# Reading an Arginine-Rich Groove: a Nanobody Against a MarR-Type Domain

The target is a MarR-type helix-turn-helix domain from Pseudomonadota; proteins of this family are typically bacterial transcription regulators.

Target sequence: MPIRSKCACTRVRRAARVLTSLYDEALATTGLTIAQFALLRAVGRLETPNVSELAEEMALERSTLGRNVLVLQRMRLLDVTEGDDLRARRITMTTRAQRLVSSCLPKWEQAQRKVEARLGKEGVSTLFGLLERLEAVT

The site lies mostly on helices. Arginines stand out (Arg13, Arg17, Arg62, Arg67 and Arg74), with small or greasy residues among them: Ala16, Ala35, Leu60, Leu70 and Val71. A binder here has to satisfy positive charge and cover apolar surface at once.

The binder is a nanobody, numbered sequentially along the chain shown. Every structure and every binding outcome below comes from computation, not from an experiment, so whether any of these designs really binds is unknown.

Starting design: EVQLQESGGGLVQAGGSLRLSCAASGSIFGLNPDGWYRQAPGKQREVVAVILTDGDTAYVDSVKGRFTISRDNAKNTVYLQMNSLKPEDTAVYYCNVFDDRNLFFEEWGKGTLVTVSS

Predicted structure:
């Protein structure tokens, strides 16, 4: 058995990379990464957020979120309204993005089922509970 | 572990040009520097330009037509050619390695200061 780091941060980052590869593989034919899919879903949930609201929702630095929005805008998946005040600039999904996200859902669900098959339903519930506790650390 | 070093900043008069470069030592999963960001005094860091894996580029509106991002993958280096500089371009400029898969920035360098005088 391989020797594994005992650093919680290292272990979580490694698990995140493994899961990201799994979900990206499930979405491979769609042209979206799991990160892009999640961001588009968040825009839909927040109904025309600005950059700051979306960054807070995603728990990302504003510059990181801004970079992701710029990329998705270039892909014609997001629209950003113009304005002098950054709080006045609103982000919406295009019709193309809405259709693409809907077509991605079954593939995303396949990845979810692979995770559930690996961990079991109780294993997934335990994982989510532990993650919530970690996220509450200040 | 990736370390980034920005260079090429300085003091320039409005209308002038500067070329920034950012070299990376090492790679994270085959990723190289692919974007430029800036932080003006008293403001939050914001994206300026990105170059995608297929070579396509994207810019914020305030720099379109004036700035050009490019990359030399053999040197693990990204560049920002800044033309027609304006005083509002004054900021510390940073590059970063961006991992689209995880939405994480792994490392930031010290940045390079660009000051544009009127």
């Amino acid at each position: 058995m391989p020797i594994r780091s005992k650093c919680a941060c290292t272990r979580v980052r490694r698990a995140a990379r493994v899961l990201t590869s799994l979900y990206d593989e499930a979405l491979a034919t769609t042209g979206l990464t799991i990160a892009q899919f999640a961001l588009l879903r968040a825009v839909g949930r927040l109904e025309t957020p600005n950059v700051s609201e979306l960054a807070e929702e995603m728990a990302l630095e504003r510059s990181t979120l801004g970079r992701n929005v710029l990329v998705l805008q270039r892909m014609r998946l997001l629209d950003v309204t113009e304005g002098d005040d950054l709080r006045a600039r609103r982000i919406t999904m295009t019709t193309r993005a809405q259709r693409l996200v809907s077509s991605c859902l079954p593939k995303w669900e396949q990845a979810q089922r692979k995770v559930e098959a690996r961990l079991g339903k109780e294993g997934v519930s335990t994982l989510f509970g532990l993650l919530e506790r970690l996220e509450a650390v200040t | 572990e990736v370390q980034l070093q920005e260079s090429g900043g300085g003091l320039v008069q409005a209308g002038g040009s500067l070329r920034l470069s950012c070299a990376a030592s090492g790679s994270i999963f085959g990723l190289n520097p692919d974007g430029w960001y800036r932080q003006a005094p008293g403001k939050q860091r914001e994206v300026v330009a990105v170059i995608l894996t297929d070579g396509d580029t994207a810019y914020v509106d305030s720099v379109k037509g004036r700035f050009t991002i490019s990359r030399d993958n053999a040197k693990n280096t990204v560049y920002l050619q800044m033309n027609s500089l304006k005083p509002e371009d004054t900021a510390v400029y940073y590059c970063n390695v961006f991992d689209d898969r995880n939405l994480f920035f792994e490392e930031w360098g010290k940045g390079t200061l660009v000051t544009v005088s009127s």

## The CDR surfaces facing Leu70 and Arg67

Up, down, or flat: binding after tyrosine in place of Ala58?

Prediction: Down. The starting design stays the reference. Ala58, in the binder's CDR2, rests against the target's Leu70 and Arg74. The model gives no reliable placement for the variant, so its new contacts can't be read. A likely reason is size: a large aromatic ring replaces a very small side chain at a spot already in contact.

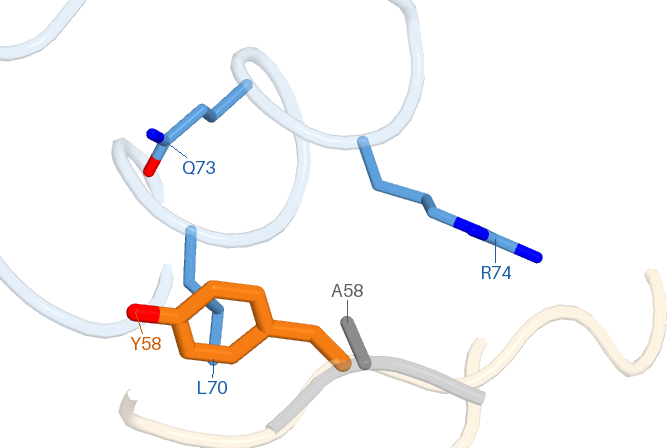
Tyrosine (orange) in place of Ala58 (gray), laid onto the earlier pose near the target's Leu70, Gln73 and Arg74 (blue). The close-ups each come from a single predicted structure, whose polar contacts are dashed; the description keeps to bonds found in a majority of the models.

Compare the variant with leucine in place of Asp100 with the best design so far: which binds the target more tightly?

Prediction: The reference does, so it is kept. Asp100 sits in CDR3 and forms a salt bridge with the target's Arg67. Leucine has no charge to offer that arginine, which probably accounts for the loss, though the variant's own pose is uncertain.

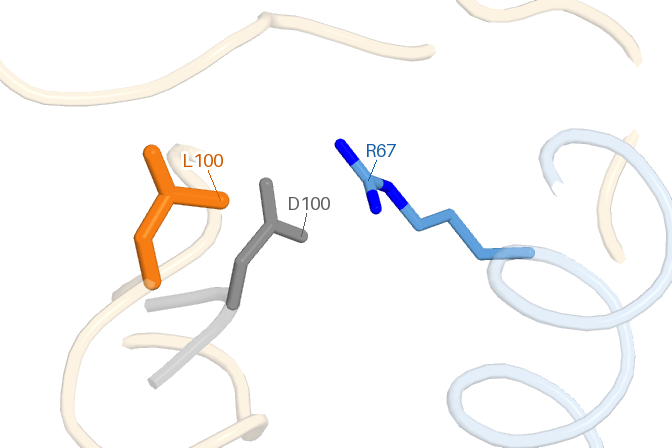
Leucine in place of Asp100, near the target's Arg67.

Weaker or stronger: the binder with serine in place of Phe29 and asparagine in place of Asp34?

Prediction: Weaker. Neither mutation is carried forward. Both residues are in CDR1. Phe29 has no steady contact with the target, while Asp34 makes a salt bridge with Arg67. Asparagine is similar in size to aspartate but neutral, so losing that charge pair may matter. The two mutations came together, however, and the variant's contacts aren't resolved.

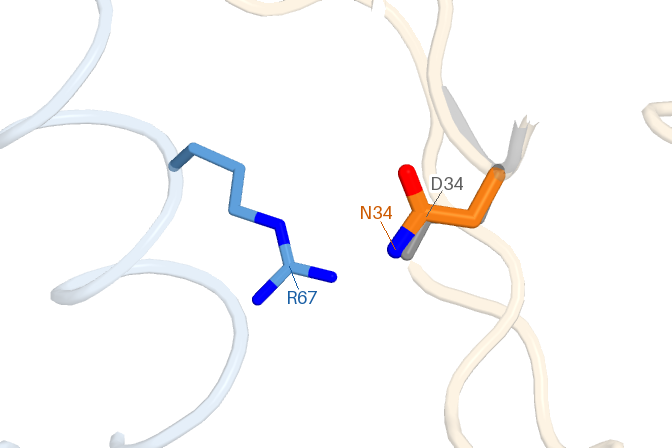
Asparagine in place of Asp34, laid onto the earlier pose near the target's Arg67.

Up, down, or flat: binding after tyrosine in place of Asp100 and serine in place of Phe105?

Prediction: Down. The best design so far is unchanged. This returns to the CDR3 aspartate that pairs with Arg67, now replacing it with a neutral aromatic. Phe105, also in CDR3, has no steady target contact of its own. Loss of the negative charge is again a plausible cause, but the pair can't be separated, and the model settles on no dependable pose.

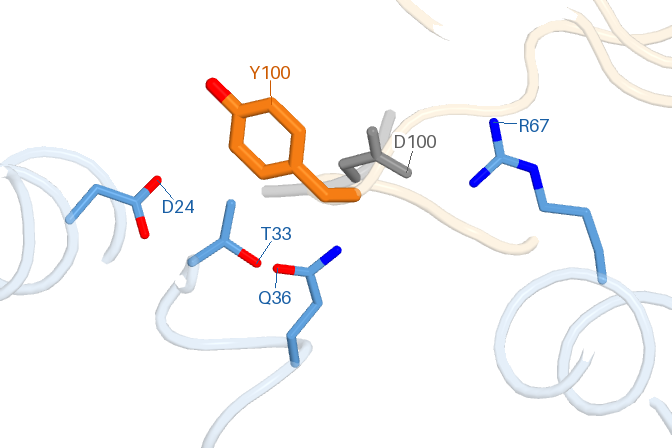
Tyrosine in place of Asp100, laid onto the earlier pose near the target's Asp24, Thr33, Gln36 and Arg67.

## Across CDR2, toward Val71 and Arg74

Compare the variant with phenylalanine in place of Leu52 and tyrosine in place of Asn102 with the best design so far: which binds the target more tightly?

Prediction: The reference does, and it remains in place. Leu52, in CDR2, packs against the target's Val71. Asn102, in CDR3, makes only marginal contact with Arg17 and Thr20. Both replacements are bulkier, so crowding is possible, but the modelled contacts are too uncertain to show it or to say which mutation costs more.

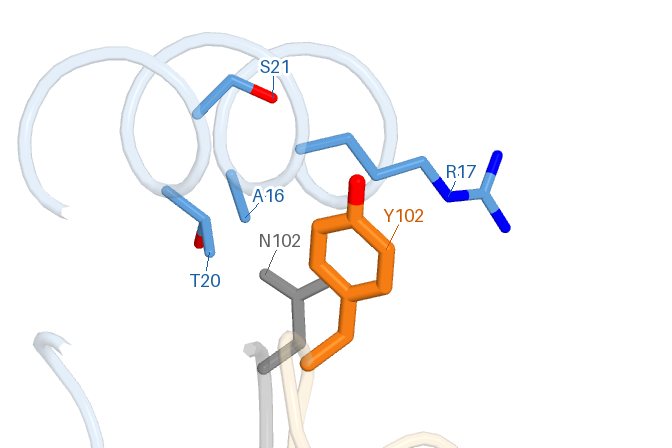
Tyrosine in place of Asn102, near the target's Ala16, Arg17, Thr20 and Ser21.

Weaker or stronger: the binder with glycine in place of Thr57?

Prediction: Neither; the two look about equal, and the reference is retained. Thr57 is a CDR2 residue at the fringe of Arg74. With glycine there, the binder's backbone hydrogen-bonds to Arg74, and Leu52 also reaches that arginine. In exchange, the framework residue Val47 loses its packing on Leu70. Gains and losses may roughly cancel.

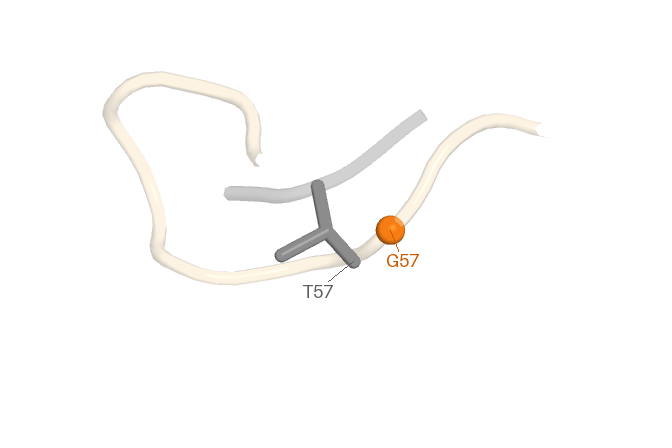
Glycine in place of Thr57, with no target residue close enough to be drawn.

Up, down, or flat: binding after methionine in place of Asp56?

Prediction: Up. This becomes the best design so far. Asp56, in CDR2, both packs on the target's Arg74 and forms a salt bridge with it. Methionine gives up the salt bridge and keeps the packing. The contacts alone don't explain why that is an improvement; one inference is that a flexible, apolar side chain suits the carbon-rich stretch of the arginine.

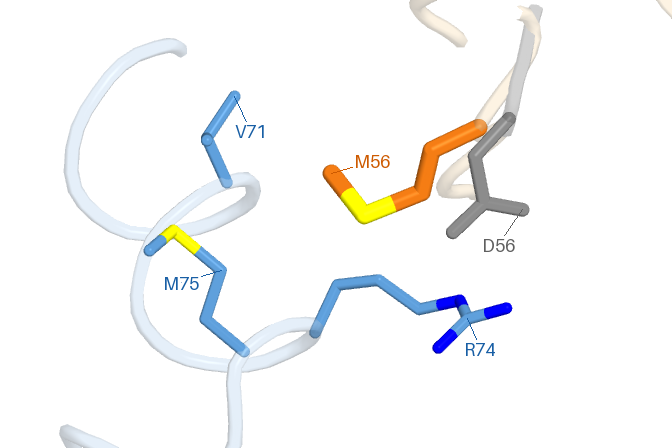
Methionine in place of Asp56, near the target's Val71, Arg74 and Met75.

## CDR1 again, and the tip of CDR3

Compare the variant with glutamate in place of Asp34 with the best design so far: which binds the target more tightly?

Prediction: The reference does, by a wide margin, and it stays. Asp34 is the CDR1 partner of Arg67. Glutamate carries the same charge on a longer side chain, so charge alone evidently isn't enough here; the extra length is the likely problem. The variant's pose is too uncertain to confirm that.

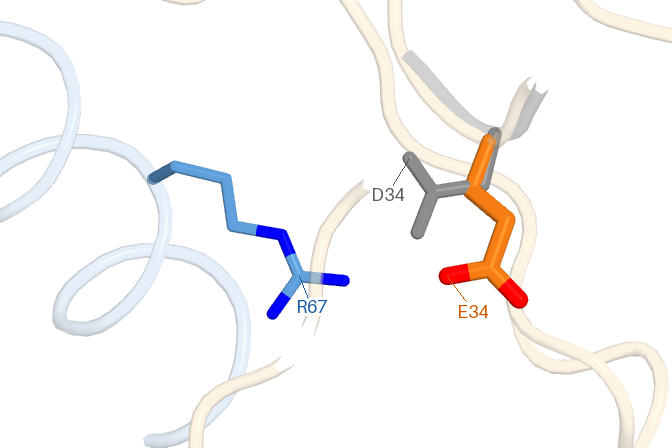
Glutamate in place of Asp34, laid onto the earlier pose near the target's Arg67.

Weaker or stronger: the binder with arginine in place of Leu103?

Prediction: Much weaker. The mutation is dropped. Leu103, in CDR3, packs on the target's Ala35 and Leu60. Arginine puts a positive charge where a greasy side chain was, on a target surface already rich in arginine. That mismatch probably explains the drop, although no trustworthy new contacts emerge.

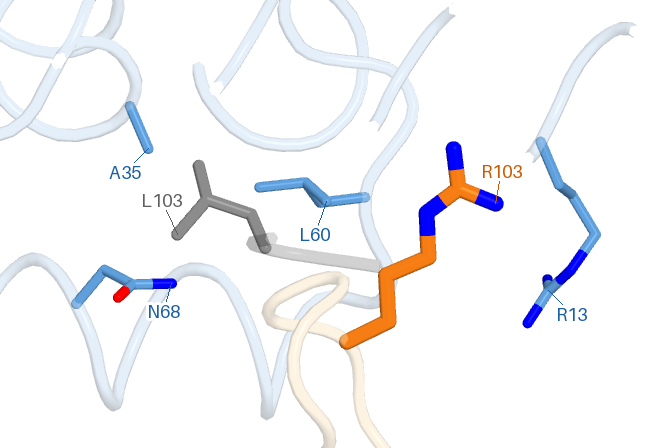
Arginine in place of Leu103, laid onto the earlier pose near the target's Arg13, Ala35, Leu60 and Asn68.

Up, down, or flat: binding after tyrosine in place of Arg101?

Prediction: Down. The reference holds. Arg101, in CDR3, makes only slight contact with the target's Thr20. Tyrosine appears to do more: it packs on Arg17 and Thr20 and hydrogen-bonds to Arg17. Yet the neighboring Asp100 loses its salt bridge with Arg67, and the new contacts seemingly don't make up for it.

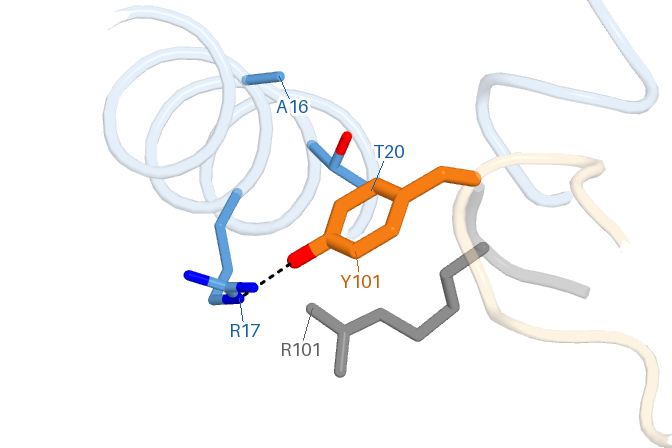
Tyrosine in place of Arg101, near the target's Ala16, Arg17 and Thr20.

## Phe104 and the patch around Leu60

Compare the variant with aspartate in place of Leu52 and tyrosine in place of Phe104 with the best design so far: which binds the target more tightly?

Prediction: The reference does, by a large margin, so nothing is carried over. Leu52 packs on the target's Val71 from CDR2, and Phe104 packs on Leu60 from CDR3. Aspartate sets a charge against an apolar valine, a poor match, while tyrosine adds a polar group to the ring. Which one does the damage is unresolved, as is the variant's pose.

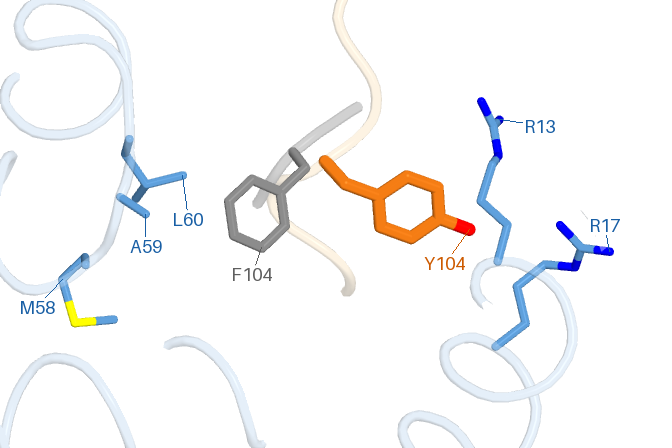
Tyrosine in place of Phe104, near the target's Arg13, Arg17, Met58, Ala59 and Leu60.

Weaker or stronger: the binder with proline in place of Phe104?

Prediction: Much weaker, and the best design so far stands. Here the CDR3 position is tested by itself. Proline is smaller and has no aromatic ring, so it probably covers Leu60 less well. The model can't place the variant with confidence, so this remains an inference.

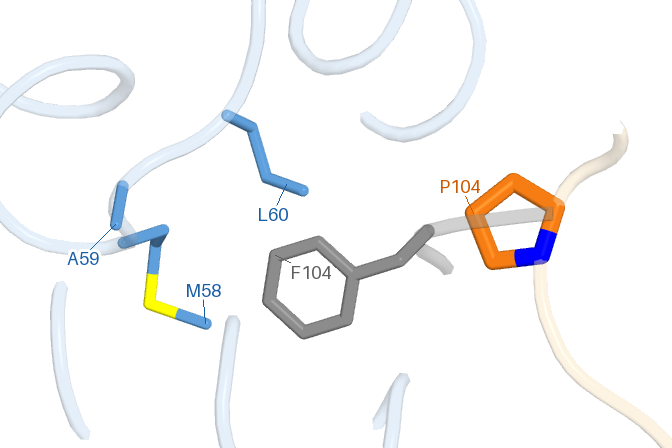
Proline in place of Phe104, laid onto the earlier pose near the target's Met58, Ala59 and Leu60.

Up, down, or flat: binding after phenylalanine in place of Thr57 and threonine in place of Phe104?

Prediction: Down, and far down. Neither mutation is kept. In the reference, Thr57 makes a backbone hydrogen bond to the target's Arg74, and Phe104 packs on Leu60. Threonine is smaller and more polar than phenylalanine, which likely weakens the apolar contact. The bulky ring at position 57 may also contribute; the joint change and uncertain pose leave that open.

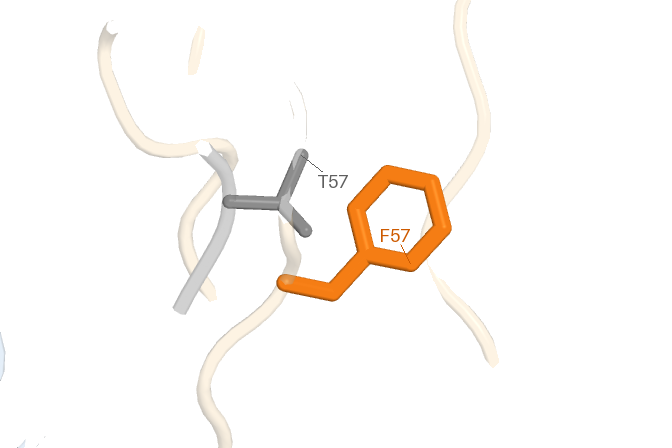
Phenylalanine in place of Thr57, with no target residue close enough to be drawn.

## The middle and end of CDR3

Compare the variant with tyrosine in place of Phe98 and glutamate in place of Asp100 with the best design so far: which binds the target more tightly?

Prediction: The variant with both mutations, by a large margin. It becomes the best design so far. Phe98 packs on the target's Thr64 and Arg67; Tyr98 keeps Arg67 and adds a hydrogen bond to Asn68. Asp100 gives up its salt bridge with Arg67, while Glu100 hydrogen-bonds to Thr33 and packs on Thr33 and Ala35. Nearby, Leu103 moves from Ala35 to Arg13 and Ala16, and Phe104 gains Ala35. Val47 loses Gly66. The added polar contacts plausibly help, but the mutations share the credit.

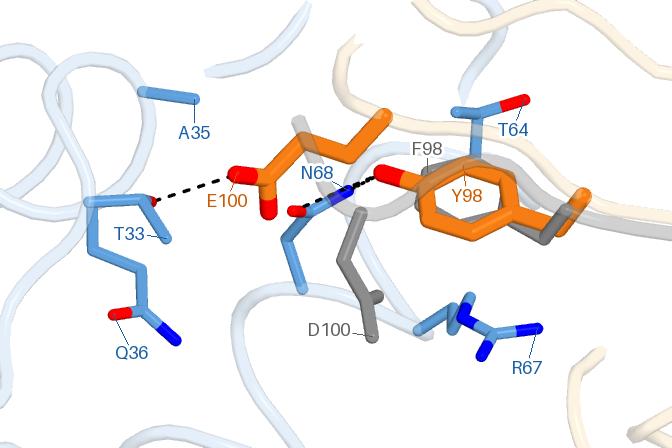
Tyrosine in place of Phe98 and glutamate in place of Asp100, near the target's Thr33, Ala35, Gln36, Thr64, Arg67 and Asn68.

Weaker or stronger: the binder with leucine in place of Glu100 and aspartate in place of Glu106?

Prediction: Much weaker, so the reference is kept. Leu100 still packs on the target's Ala35 but loses Thr33, including the hydrogen bond. At the end of CDR3, Glu106 hydrogen-bonds to Thr64 and packs on it; Asp106 instead forms a salt bridge with Arg13. Leu103 loses both Arg13 and Ala16, and Val60 loses Leu70. Small packing gains by Arg45, Val47 and Tyr98 don't appear to compensate. Losing polar contacts with the threonines may be part of the cause, but the two mutations can't be told apart.

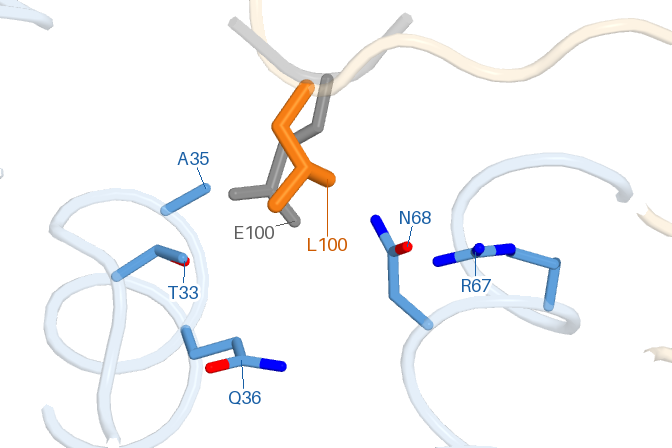
Leucine in place of Glu100, near the target's Thr33, Ala35, Gln36, Arg67 and Asn68.

## The best design overall

The best design carries methionine at 56, tyrosine at 98 and glutamate at 100. It is predicted to bind far better than the starting design, with moderate confidence in its modelled interface.

Final design: EVQLQESGGGLVQAGGSLRLSCAASGSIFGLNPDGWYRQAPGKQREVVAVILTDGMTAYVDSVKGRFTISRDNAKNTVYLQMNSLKPEDTAVYYCNVYDERNLFFEEWGKGTLVTVSS

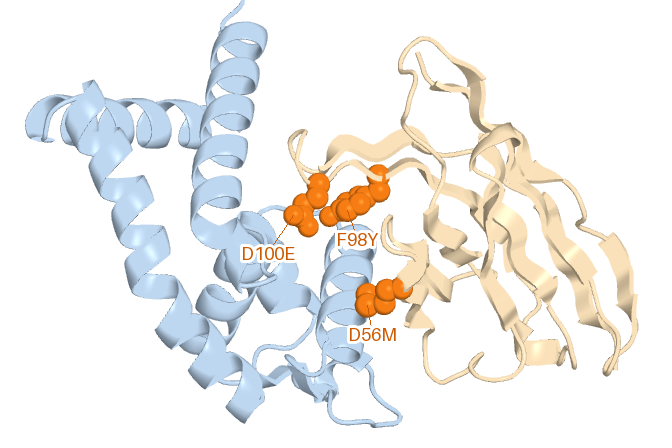
The whole final complex, with the target in pale blue, the binder in pale orange, and the side chains that differ from the start as orange spheres.

## What this target wants from a binder

The predictions favor a short acid at position 34, facing the target's Arg67: glutamate alone costs a lot, and asparagine fared poorly alongside a second mutation. At 100 they favor an acid too. Leucine alone is worse than aspartate there, while glutamate succeeds in company with Tyr98, whose separate value is unknown.

CDR3 also needs grease. Leucine at 103 and phenylalanine at 104 cover the patch around Ala16, Ala35 and Leu60; arginine at 103 and proline at 104 are each strongly disfavored. Arginine is preferred to tyrosine at 101, and in the final model it forms a salt bridge with the target's Asp24.

In CDR2, the predictions favor a small residue at 58 over tyrosine, and methionine over aspartate at 56, so not every target arginine calls for an acid. Position 57 tolerates glycine. Leucine at 52 and glutamate at 106 look worth keeping, but they were only changed alongside other residues, so that advice is tentative.

What to avoid, then, is added positive charge against the apolar patch, bulk at 58, and giving up the acids at 34 and 100. A new contact is no guarantee either: Tyr101 gains several and is still predicted to bind less well.